The starting design is an antibody Fv modelled against a largely helical face of a Complex 1 LYR protein domain-containing protein from Bilateria. All structures and binding outcomes here are computer predictions, not measurements.

Target: MSNPTLRFKVKQLYKTLLHLGKDYPKGAEYFRSHLHKAFVRQKDVTDVKEIEMLIVRGEFIVKELEALYMLKKYREMKKRYYDTKMKPLISDGKK

Starting design: VH: QVQLQQSGPRLVRPSQTLSLTCAISGDSDDAFLILWSWIRQSPSRGLEWLGRTVPQPPGTNYYAVSVKSRITVNPDTSRNQFTLQLNSVTPEDTALYYCARSVLDLFHSPAFQYWGQGTLVTVSS VL: QSALTQPASVSGSPGQSITISCTGTSSDLGRYNFISWYQQHPDKAPKVLLYDVFRRASGVSSRFSGSKSGNTASLTISGLQAEDQADYHCSSSESLSNDVFGGGTKLTVL

Modelled complex:
């Protein structure tokens, strides 16, 4: 690779997306397979502008998946709080 | 080949709920995110994105600030369709309503590639 | 409310080139280069022409090209034809909850 900075960013993006894919709702294997196909497809791209556009798009996807997972996790923690702590207290009439 | 077909009433009275359905055929689930959106168009406001849902899995929606308090978008993945509900409508909600589909992945931007045919909804007494 | 400013109308003669601008505020345009252009003929749904600033959608003529400089995106139509007479809309996405359209531009082919 003739641009080591861009190569490093692409590699870091791949690692980040692979990590986020572990929690993907359709399954980690589904996500990993599609991520692999995408990165194999782009590895023949040598145009700096095309690589930079890919990196920018990948960063957007990372941010949106992180937000999606954080919101889903928050909703789960609120539900567990209600189910474990509030619902039994309300039903039983005790604290 | 993705196709979107809209249905729903064209006349709604003020304070009622505007409700539209969009059925999608030919959809694929090989992208990172599939996005189903509602967009409306009026002479005074032009095109206006209202909201979207991520149908796989259902449960995640994004809404425009201007309508966030009144809008609900519900996917029905078993029938590959989704609905718009806009509560407490006024004559300012009179517009041509479109559904649209986009995808987001490393090679696809969230541009609205596929649009329904449009439904003119009039809010009037 | 549109945060992207387009001219209300432009006109040109067959064979000429025309450019339609789309100008945003610093926060509404181009952070992720999710800038798209749509063509809309009367009584028809919009049709995507360009995405990612300059990429043509499938089946779109090479007469349509796009660019961006600073806070302004541009759609250029070369070799203007009668069927190019339509409304043209730009859009930008900054997040999945923040999609904005320009006010639209009516192109008249004289």
């Amino acid at each position: 690779m003739s641009n080591p900075t861009l190569r490093f960013k692409v590699k870091q993006l791949y690692k980040t997306l692979l990590h986020l894919g572990k929690d993907y709702p359709k399954g980690a294997e589904y996500f990993r397979s599609h991520l692999h196909k995408a990165f194999v497809r782009q590895k023949d791209v040598t145009d700096v502008k095309e690589i930079e556009m890919l990196i920018v798009r990948g960063e957007f996807i990372v941010k949106e998946l992180e937000a999606l997972y954080m919101l889903k996790k928050y909703r789960e923690m609120k539900k567990r709080y209600y189910d474990t702590k509030m619902k039994p207290l309300i039903s039983d009439g005790k604290k | 080949q993705v196709q979107l077909q809209q249905s729903g009433p064209r006349l709604v009275r003020p304070s009622q709920t505007l409700s539209l359905t969009c059925a999608i055929s030919g959809d694929s689930d090989d992208a990172f995110l599939i996005l189903w959106s509602w967009i409306r168009q009026s002479p005074s406001r032009g095109l206006e994105w209202l909201g979207r849902t991520v149908p796989q899995p259902p449960g995640t929606n994004y809404y425009a600030v201007s309508v966030k308090s009144r809008i609900t978008v519900n996917p029905d993945t078993s029938r590959n369709q989704f609905t718009l509900q806009l509560n407490s409508v006024t004559p300012e909600d009179t517009a041509l309503y479109y559904c649209a589909r986009s995808v987001l992945d490393l090679f696809h931007s969230p541009a609205f590639q596929y649009w329904g045919q449009g439904t003119l909804v009039t809010v009037s007494s | 409310q549109s945060a992207l400013t387009q001219p209300a109308s432009v006109s040109g003669s067959p064979g000429q080139s025309i450019t339609i601008s789309c100008t945003g505020t610093s926060s509404d345009l181009g952070r992720y280069n999710f800038i798209s252009w749509y063509q809309q003929h009367p009584d028809k749904a919009p049709k995507v022409l360009l995405y990612d600033v300059f990429r043509r959608a499938s089946g779109v003529s090479s007469r349509f090209s796009g660019s961006k400089s600073g806070n302004t995106a541009s759609l250029t139509i070369s070799g203007l034809q009668a069927e190019d007479q339509a409304d043209y809309h730009c859009s930008s996405s900054e997040s999945l909850s923040n999609d904005v359209f320009g006010g639209g531009t009516k192109l008249t082919v004289l």

Numbering runs sequentially along each chain. HC and LC mark the binder's heavy and light chains, and unprefixed residues are the target's.

HC Phe32, in CDR-H1, lies against Phe31, His34, Leu35 and Ile61, while CDR-H2 reaches Pro25, Leu68 and Arg75. In CDR-H3, HC Leu104 and HC Leu106 cover hydrophobic surface around Ile61, and HC Phe107 meets Ala38, Arg41 and Gln42. LC Phe34 rests on Arg57 and Phe60, and LC Asp52 forms a salt bridge with Arg57.

## Round 1

HC p.Pro57Ser, in CDR-H2, strengthens the predicted association relative to the start. Both residues sit against Pro25, so local contacts don't explain the gain. Elsewhere, HC Gln56 loses its hydrogen bond to Lys26, and LC Arg55 no longer crowds the like-charged Arg57. This becomes the baseline, the best design so far and the parent of the next variant.

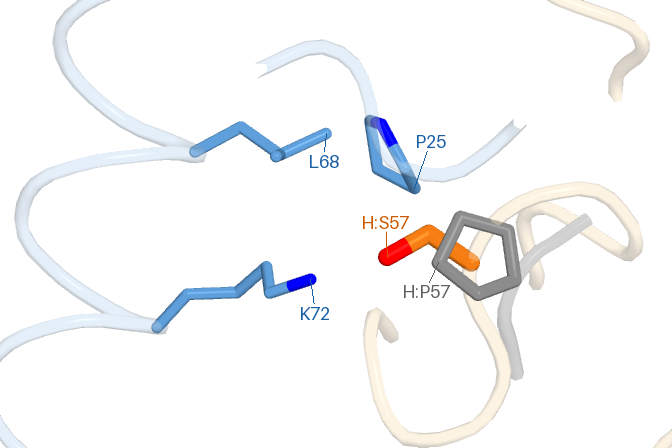
HC p.Pro57Ser beside Pro25, Leu68 and Lys72, with the old side chain gray, the new orange and target residues blue. Here and below, any dashes link polar atoms that lie close in one sampled model; the text counts only contacts that most of the models share.

## Round 2

After HC p.Ser57Phe, LC p.Tyr32Val and LC p.Asn33Arg, predicted binding improves. The new ring spans Tyr24 and Pro25 in a target loop and Leu68 and Tyr69 on a helix, plausibly covering nonpolar surface that serine cannot reach. In CDR-L1, LC Val32 gives up the tyrosine's contacts with Val56, Phe60 and Lys63, while LC Arg33 picks up Val56. This round cannot apportion credit, and all three join the baseline.

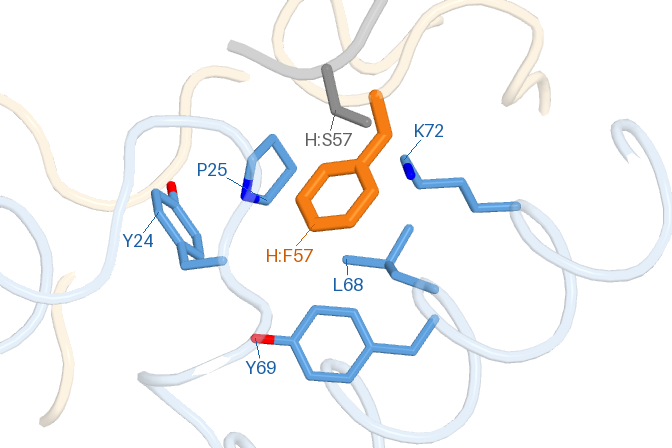
HC p.Ser57Phe among Tyr24, Pro25, Leu68, Tyr69 and Lys72.

## Round 3

Carrying HC p.Leu33Phe, HC p.Phe57Asn and LC p.Ser95Thr, the Fv is expected to bind more weakly than the baseline. Small, polar HC Asn57 keeps only Pro25 of the ring's partners, a likely cost, though not isolated here. HC Phe33 trades Leu68 for Glu64 and Leu65, and LC Thr95 stays peripheral.

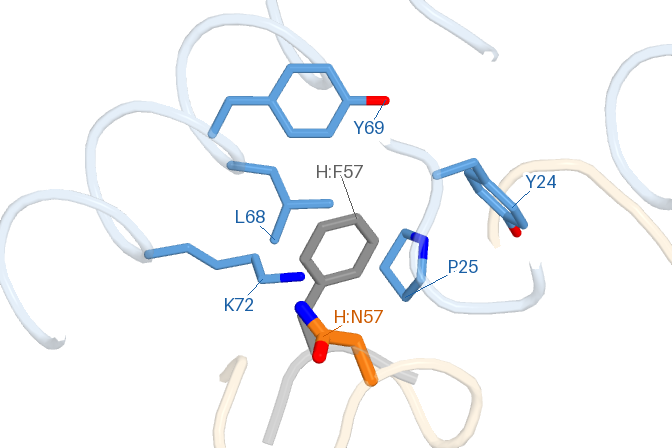
HC p.Phe57Asn with Tyr24, Pro25, Leu68, Tyr69 and Lys72.

## Round 4

LC p.Phe54Tyr, in CDR-L2, makes no real difference to predicted binding. The more polar ring keeps Glu50 but leaves Met53, while LC Arg55 gains a salt bridge to Glu50. The changes may offset each other, and the baseline stands.

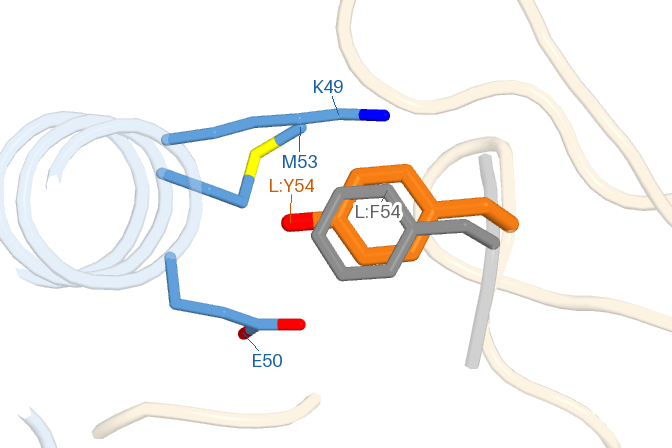
LC p.Phe54Tyr beside Lys49, Glu50 and Met53.

## Round 5

Modelling HC p.Phe57Leu suggests poorer binding. Leucine holds Pro25 and Leu68 but misses Tyr24 and Tyr69, and neighbouring HC Pro58 loses its backbone hydrogen bond to Arg75. Since this substitution comes alone, it argues that hydrophobicity is not enough here and that the ring's breadth matters.

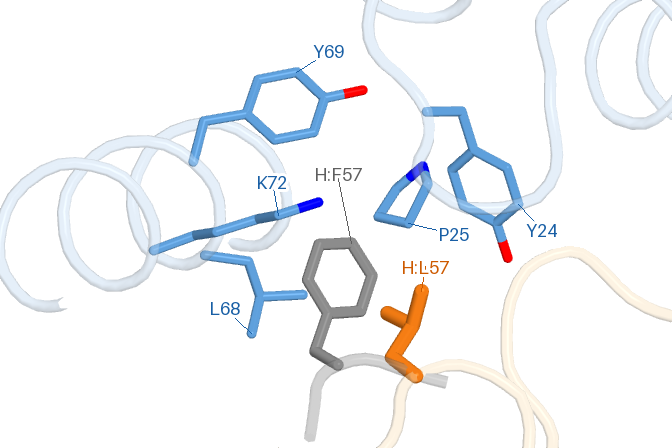
HC p.Phe57Leu among Tyr24, Pro25, Leu68, Tyr69 and Lys72.

## Round 6

In predicted binding, the HC p.Asp105Met variant is essentially unchanged. This CDR-H3 position exchanges a salt bridge with Arg41 for a glancing contact with Ile61. The bridge may be worth little once the cost of desolvating its charges is paid. The baseline keeps aspartate.

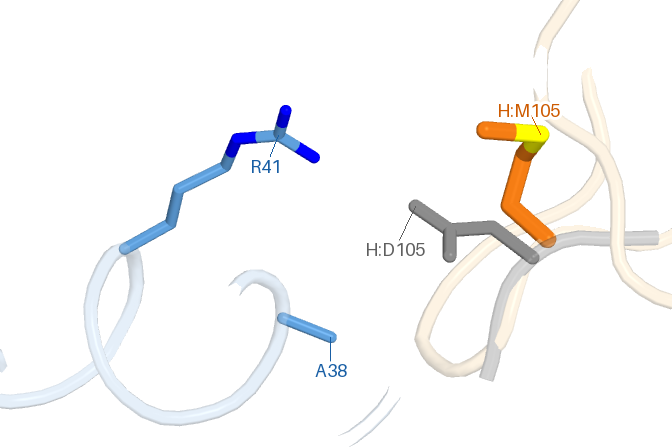
HC p.Asp105Met near Ala38 and Arg41.

## Round 7

Relative to the baseline, HC p.His108Gln, HC p.Ser109Trp and LC p.Arg33Asp leave the computed association about the same. HC Trp109 lies across Phe60, Ile61 and Glu64, where serine only grazed Arg57, and HC Gln108 makes no lasting contact. LC Asp33 swaps Val56 packing for a backbone hydrogen bond to Arg57. LC Phe34 loses Met53 and Val56, perhaps cancelling any gain. None is retained.

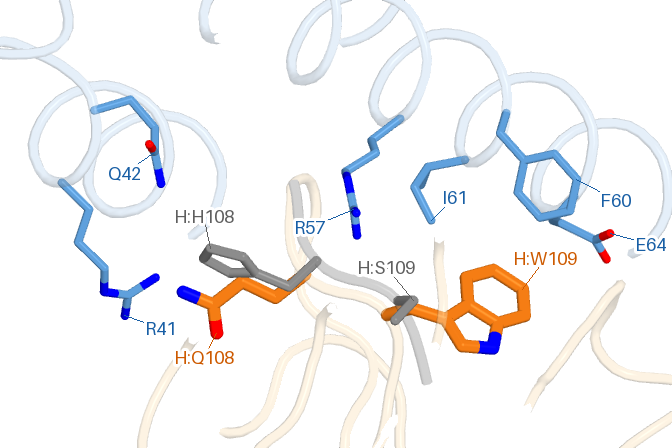
HC p.Ser109Trp and HC p.His108Gln with Arg41, Gln42, Arg57, Phe60, Ile61 and Glu64.

## Round 8

After HC p.Phe32His, predicted binding remains comparable. Histidine preserves the backbone hydrogen bond to Tyr24 and the contacts with Phe31 and His34, though packing against Tyr24 goes. A smaller, more polar ring apparently suffices, but the baseline is unchanged.

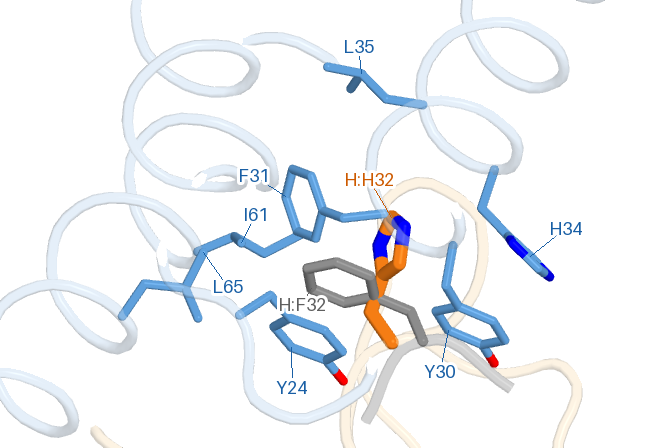
HC p.Phe32His among Tyr24, Tyr30, Phe31, His34, Leu35, Ile61 and Leu65.

## Round 9

With HC p.Phe57Glu, HC p.Asp105Tyr and LC p.Arg55Asp, the Fv is predicted to be a far weaker binder than the baseline. The complex cannot be modelled reliably, so there are no new contacts to read. Placing a carboxylate where the ring met Pro25 and Leu68 could be costly. However, the variant also removes the aspartate paired with Arg41 and may put negative charge near Glu50.

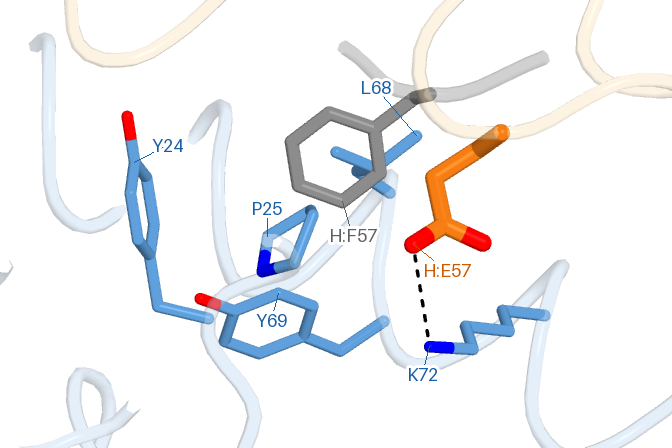
HC p.Phe57Glu with Tyr24, Pro25, Leu68, Tyr69 and Lys72.

## Round 10

HC p.Gly59Glu, in CDR-H2, is expected to make little difference to binding. Glutamate lies against Arg75 without forming a salt bridge, and the backbone hydrogen bonds that HC Gly59 and HC Pro58 made to that arginine disappear. Opposite charge nearby seems to buy nothing overall, and glycine stays.

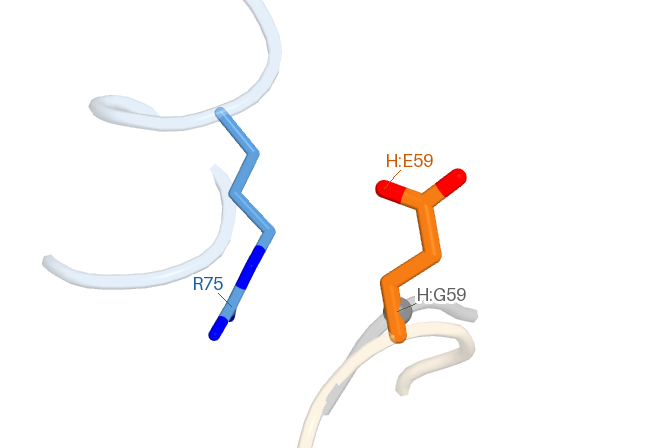
HC p.Gly59Glu beside Arg75.

## Round 11

The calculation for HC p.Phe57Arg points to poorer binding. Like leucine, arginine reaches Pro25 and Leu68 but neither Tyr24 nor Tyr69, and the bond from HC Pro58 to Arg75 is lost again. A long, flexible, charged side chain appears unable to stand in for the ring.

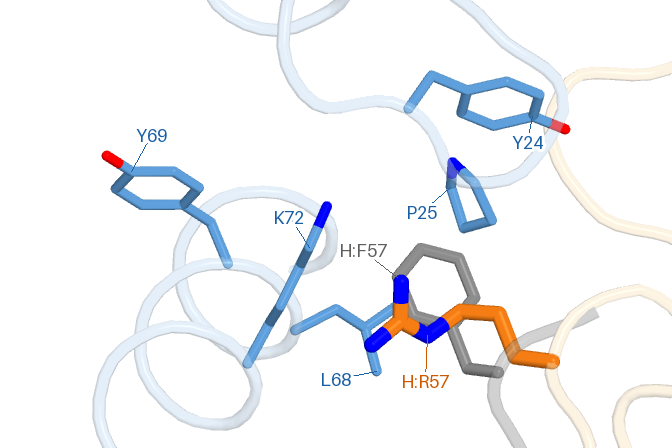
HC p.Phe57Arg among Tyr24, Pro25, Leu68, Tyr69 and Lys72.

## Round 12

The variant with HC p.Thr60Trp, LC p.Phe34Ile and LC p.Phe54Tyr is impaired in predicted binding. HC Trp60 leans on Leu71 and Arg75, giving up threonine's Leu68 contact and hydrogen bond to Arg75. LC Ile34 keeps Phe60 but loses Met53, Val56 and Arg57, while LC Tyr54 hydrogen-bonds to the Lys49 backbone. That tyrosine is neutral alone, so suspicion falls on the other two or on the combination.

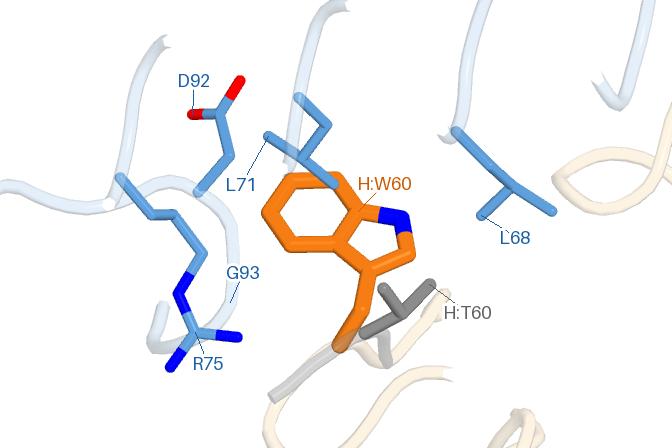
HC p.Thr60Trp with Leu68, Leu71, Arg75, Asp92 and Gly93.

## Round 13

Against the baseline, HC p.Phe57Met, HC p.Asp105Leu and HC p.His108Asn weaken the modelled association. Methionine retains Pro25 and Leu68 without either tyrosine. HC Leu105 forfeits the Arg41 salt bridge, and HC Asn108 only brushes Arg57. Since losing that bridge is tolerated in round 6, the missing ring is the likelier cause.

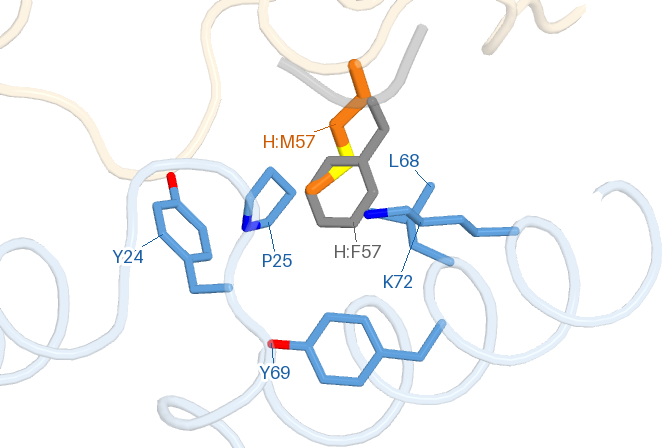
HC p.Phe57Met among Tyr24, Pro25, Leu68, Tyr69 and Lys72.

## Round 14

HC p.Phe107Gly, in CDR-H3, is predicted to improve binding greatly and becomes the baseline. The ring touched Leu13, Ala38, Phe39, Gln42, Leu54 and Gly58, whereas glycine merely skims Gln42 and Leu54, so local contacts don't explain the gain. Elsewhere, HC Phe32 loses its Tyr24 packing but gains Leu35, Ala38 and a backbone hydrogen bond to His34. Removing bulk, or freeing the loop's backbone, may let the heavy chain seat better on that helix.

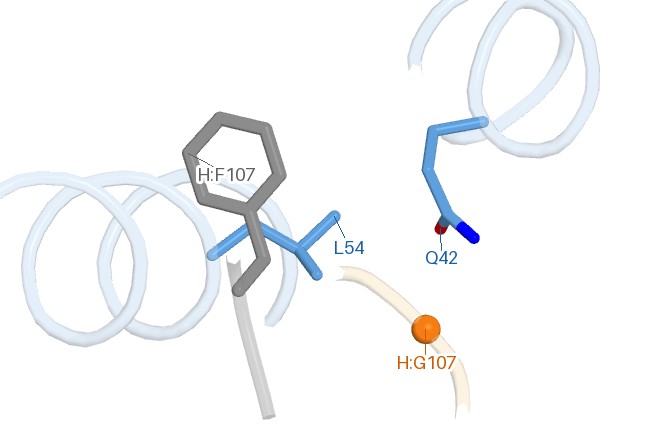
HC p.Phe107Gly near Gln42 and Leu54, with the old binder laid onto the new pose.

## Round 15

Modelling LC p.Arg33Lys, LC p.Phe34Ile and LC p.Asn98Ser suggests binding on a par with the new baseline. LC Ile34 again keeps only Phe60, but LC Lys33 settles against Val56, possibly compensating. LC Ser98, like the asparagine, has no stable target contact. None is carried forward.

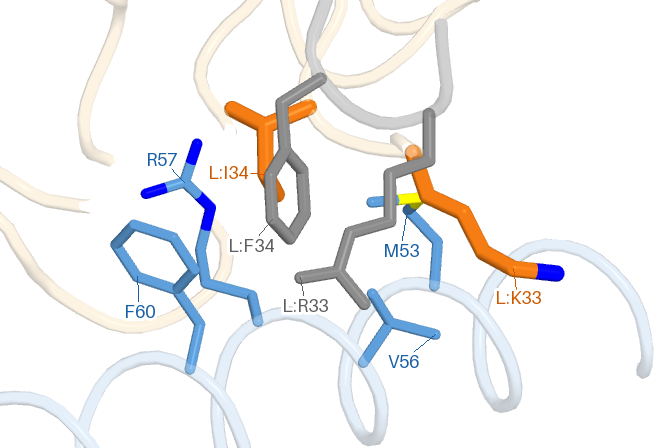
LC p.Phe34Ile and LC p.Arg33Lys beside Met53, Val56, Arg57 and Phe60.

## Round 16

For LC p.Ser95Gly, in CDR-L3, computed binding is about unchanged. Both residues sit at the fringe of Phe60 and Glu64, so the hydroxyl probably contributes little. Serine remains in the baseline.

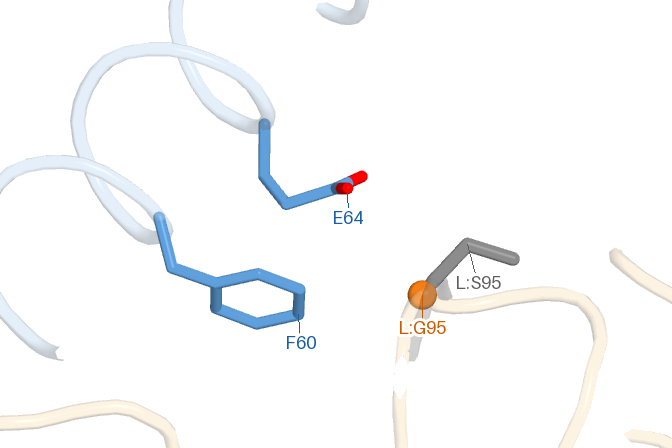
LC p.Ser95Gly near Phe60 and Glu64.

## Round 17

HC p.Gly59Arg, HC p.Leu104Trp and HC p.His108Arg do not appreciably alter the predicted association. HC Trp104 keeps Phe60 and Glu64 but loses Ile61. HC Arg59 gains a backbone hydrogen bond to Arg75 as HC Thr60 loses its own bond there. The new arginines approach the like charges of Arg75 and Arg41, perhaps screened by solvent. The baseline stands.

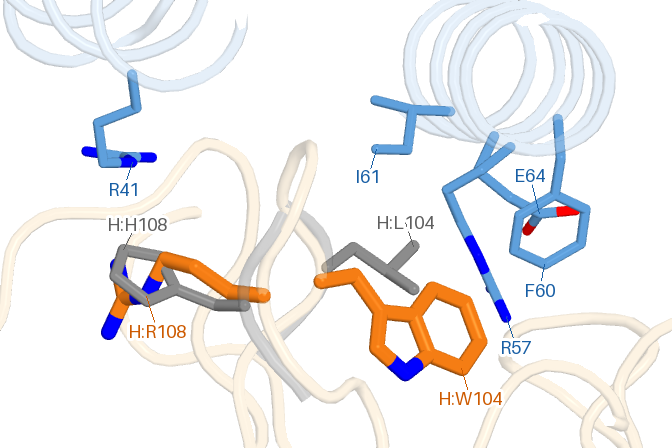
HC p.Leu104Trp and HC p.His108Arg with Arg41, Arg57, Phe60, Ile61 and Glu64.

## What the predictions favor

The best of the series is the round 14 design, carrying HC p.Pro57Phe, HC p.Phe107Gly, LC p.Tyr32Val and LC p.Asn33Arg relative to the start. It is predicted to bind far better than the start, with a confidently modelled interface.

Final design: VH: QVQLQQSGPRLVRPSQTLSLTCAISGDSDDAFLILWSWIRQSPSRGLEWLGRTVPQFPGTNYYAVSVKSRITVNPDTSRNQFTLQLNSVTPEDTALYYCARSVLDLGHSPAFQYWGQGTLVTVSS VL: QSALTQPASVSGSPGQSITISCTGTSSDLGRVRFISWYQQHPDKAPKVLLYDVFRRASGVSSRFSGSKSGNTASLTISGLQAEDQADYHCSSSESLSNDVFGGGTKLTVL

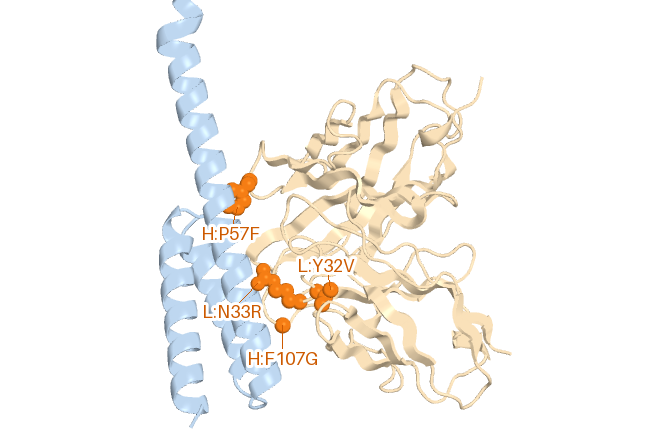
The final complex, with the target pale blue, the binder pale orange and side chains that differ from the start as orange spheres.

The predictions favor a hydrophobic centre, with HC Phe32 against Phe31, His34 and Leu35, and HC Leu104 and HC Leu106 around Ile61. Polar contacts border it: HC Asp30 with Lys37 and Arg41, HC Thr60 with Arg75, and LC Asp52 with Arg57, although none of these is tested alone. There is latitude for HC His32 or HC Met105 singly, and for HC Trp104 or LC Ile34 in certain combinations.

The clearest preferences are phenylalanine at HC position 57, bridging Tyr24 and Pro25 to Leu68 and Tyr69, and glycine over phenylalanine at HC position 107. The models argue against replacing the HC 57 ring with aliphatic or charged side chains, against restoring the ring at HC 107, and against assuming that more bulk or a nearby opposite charge will help.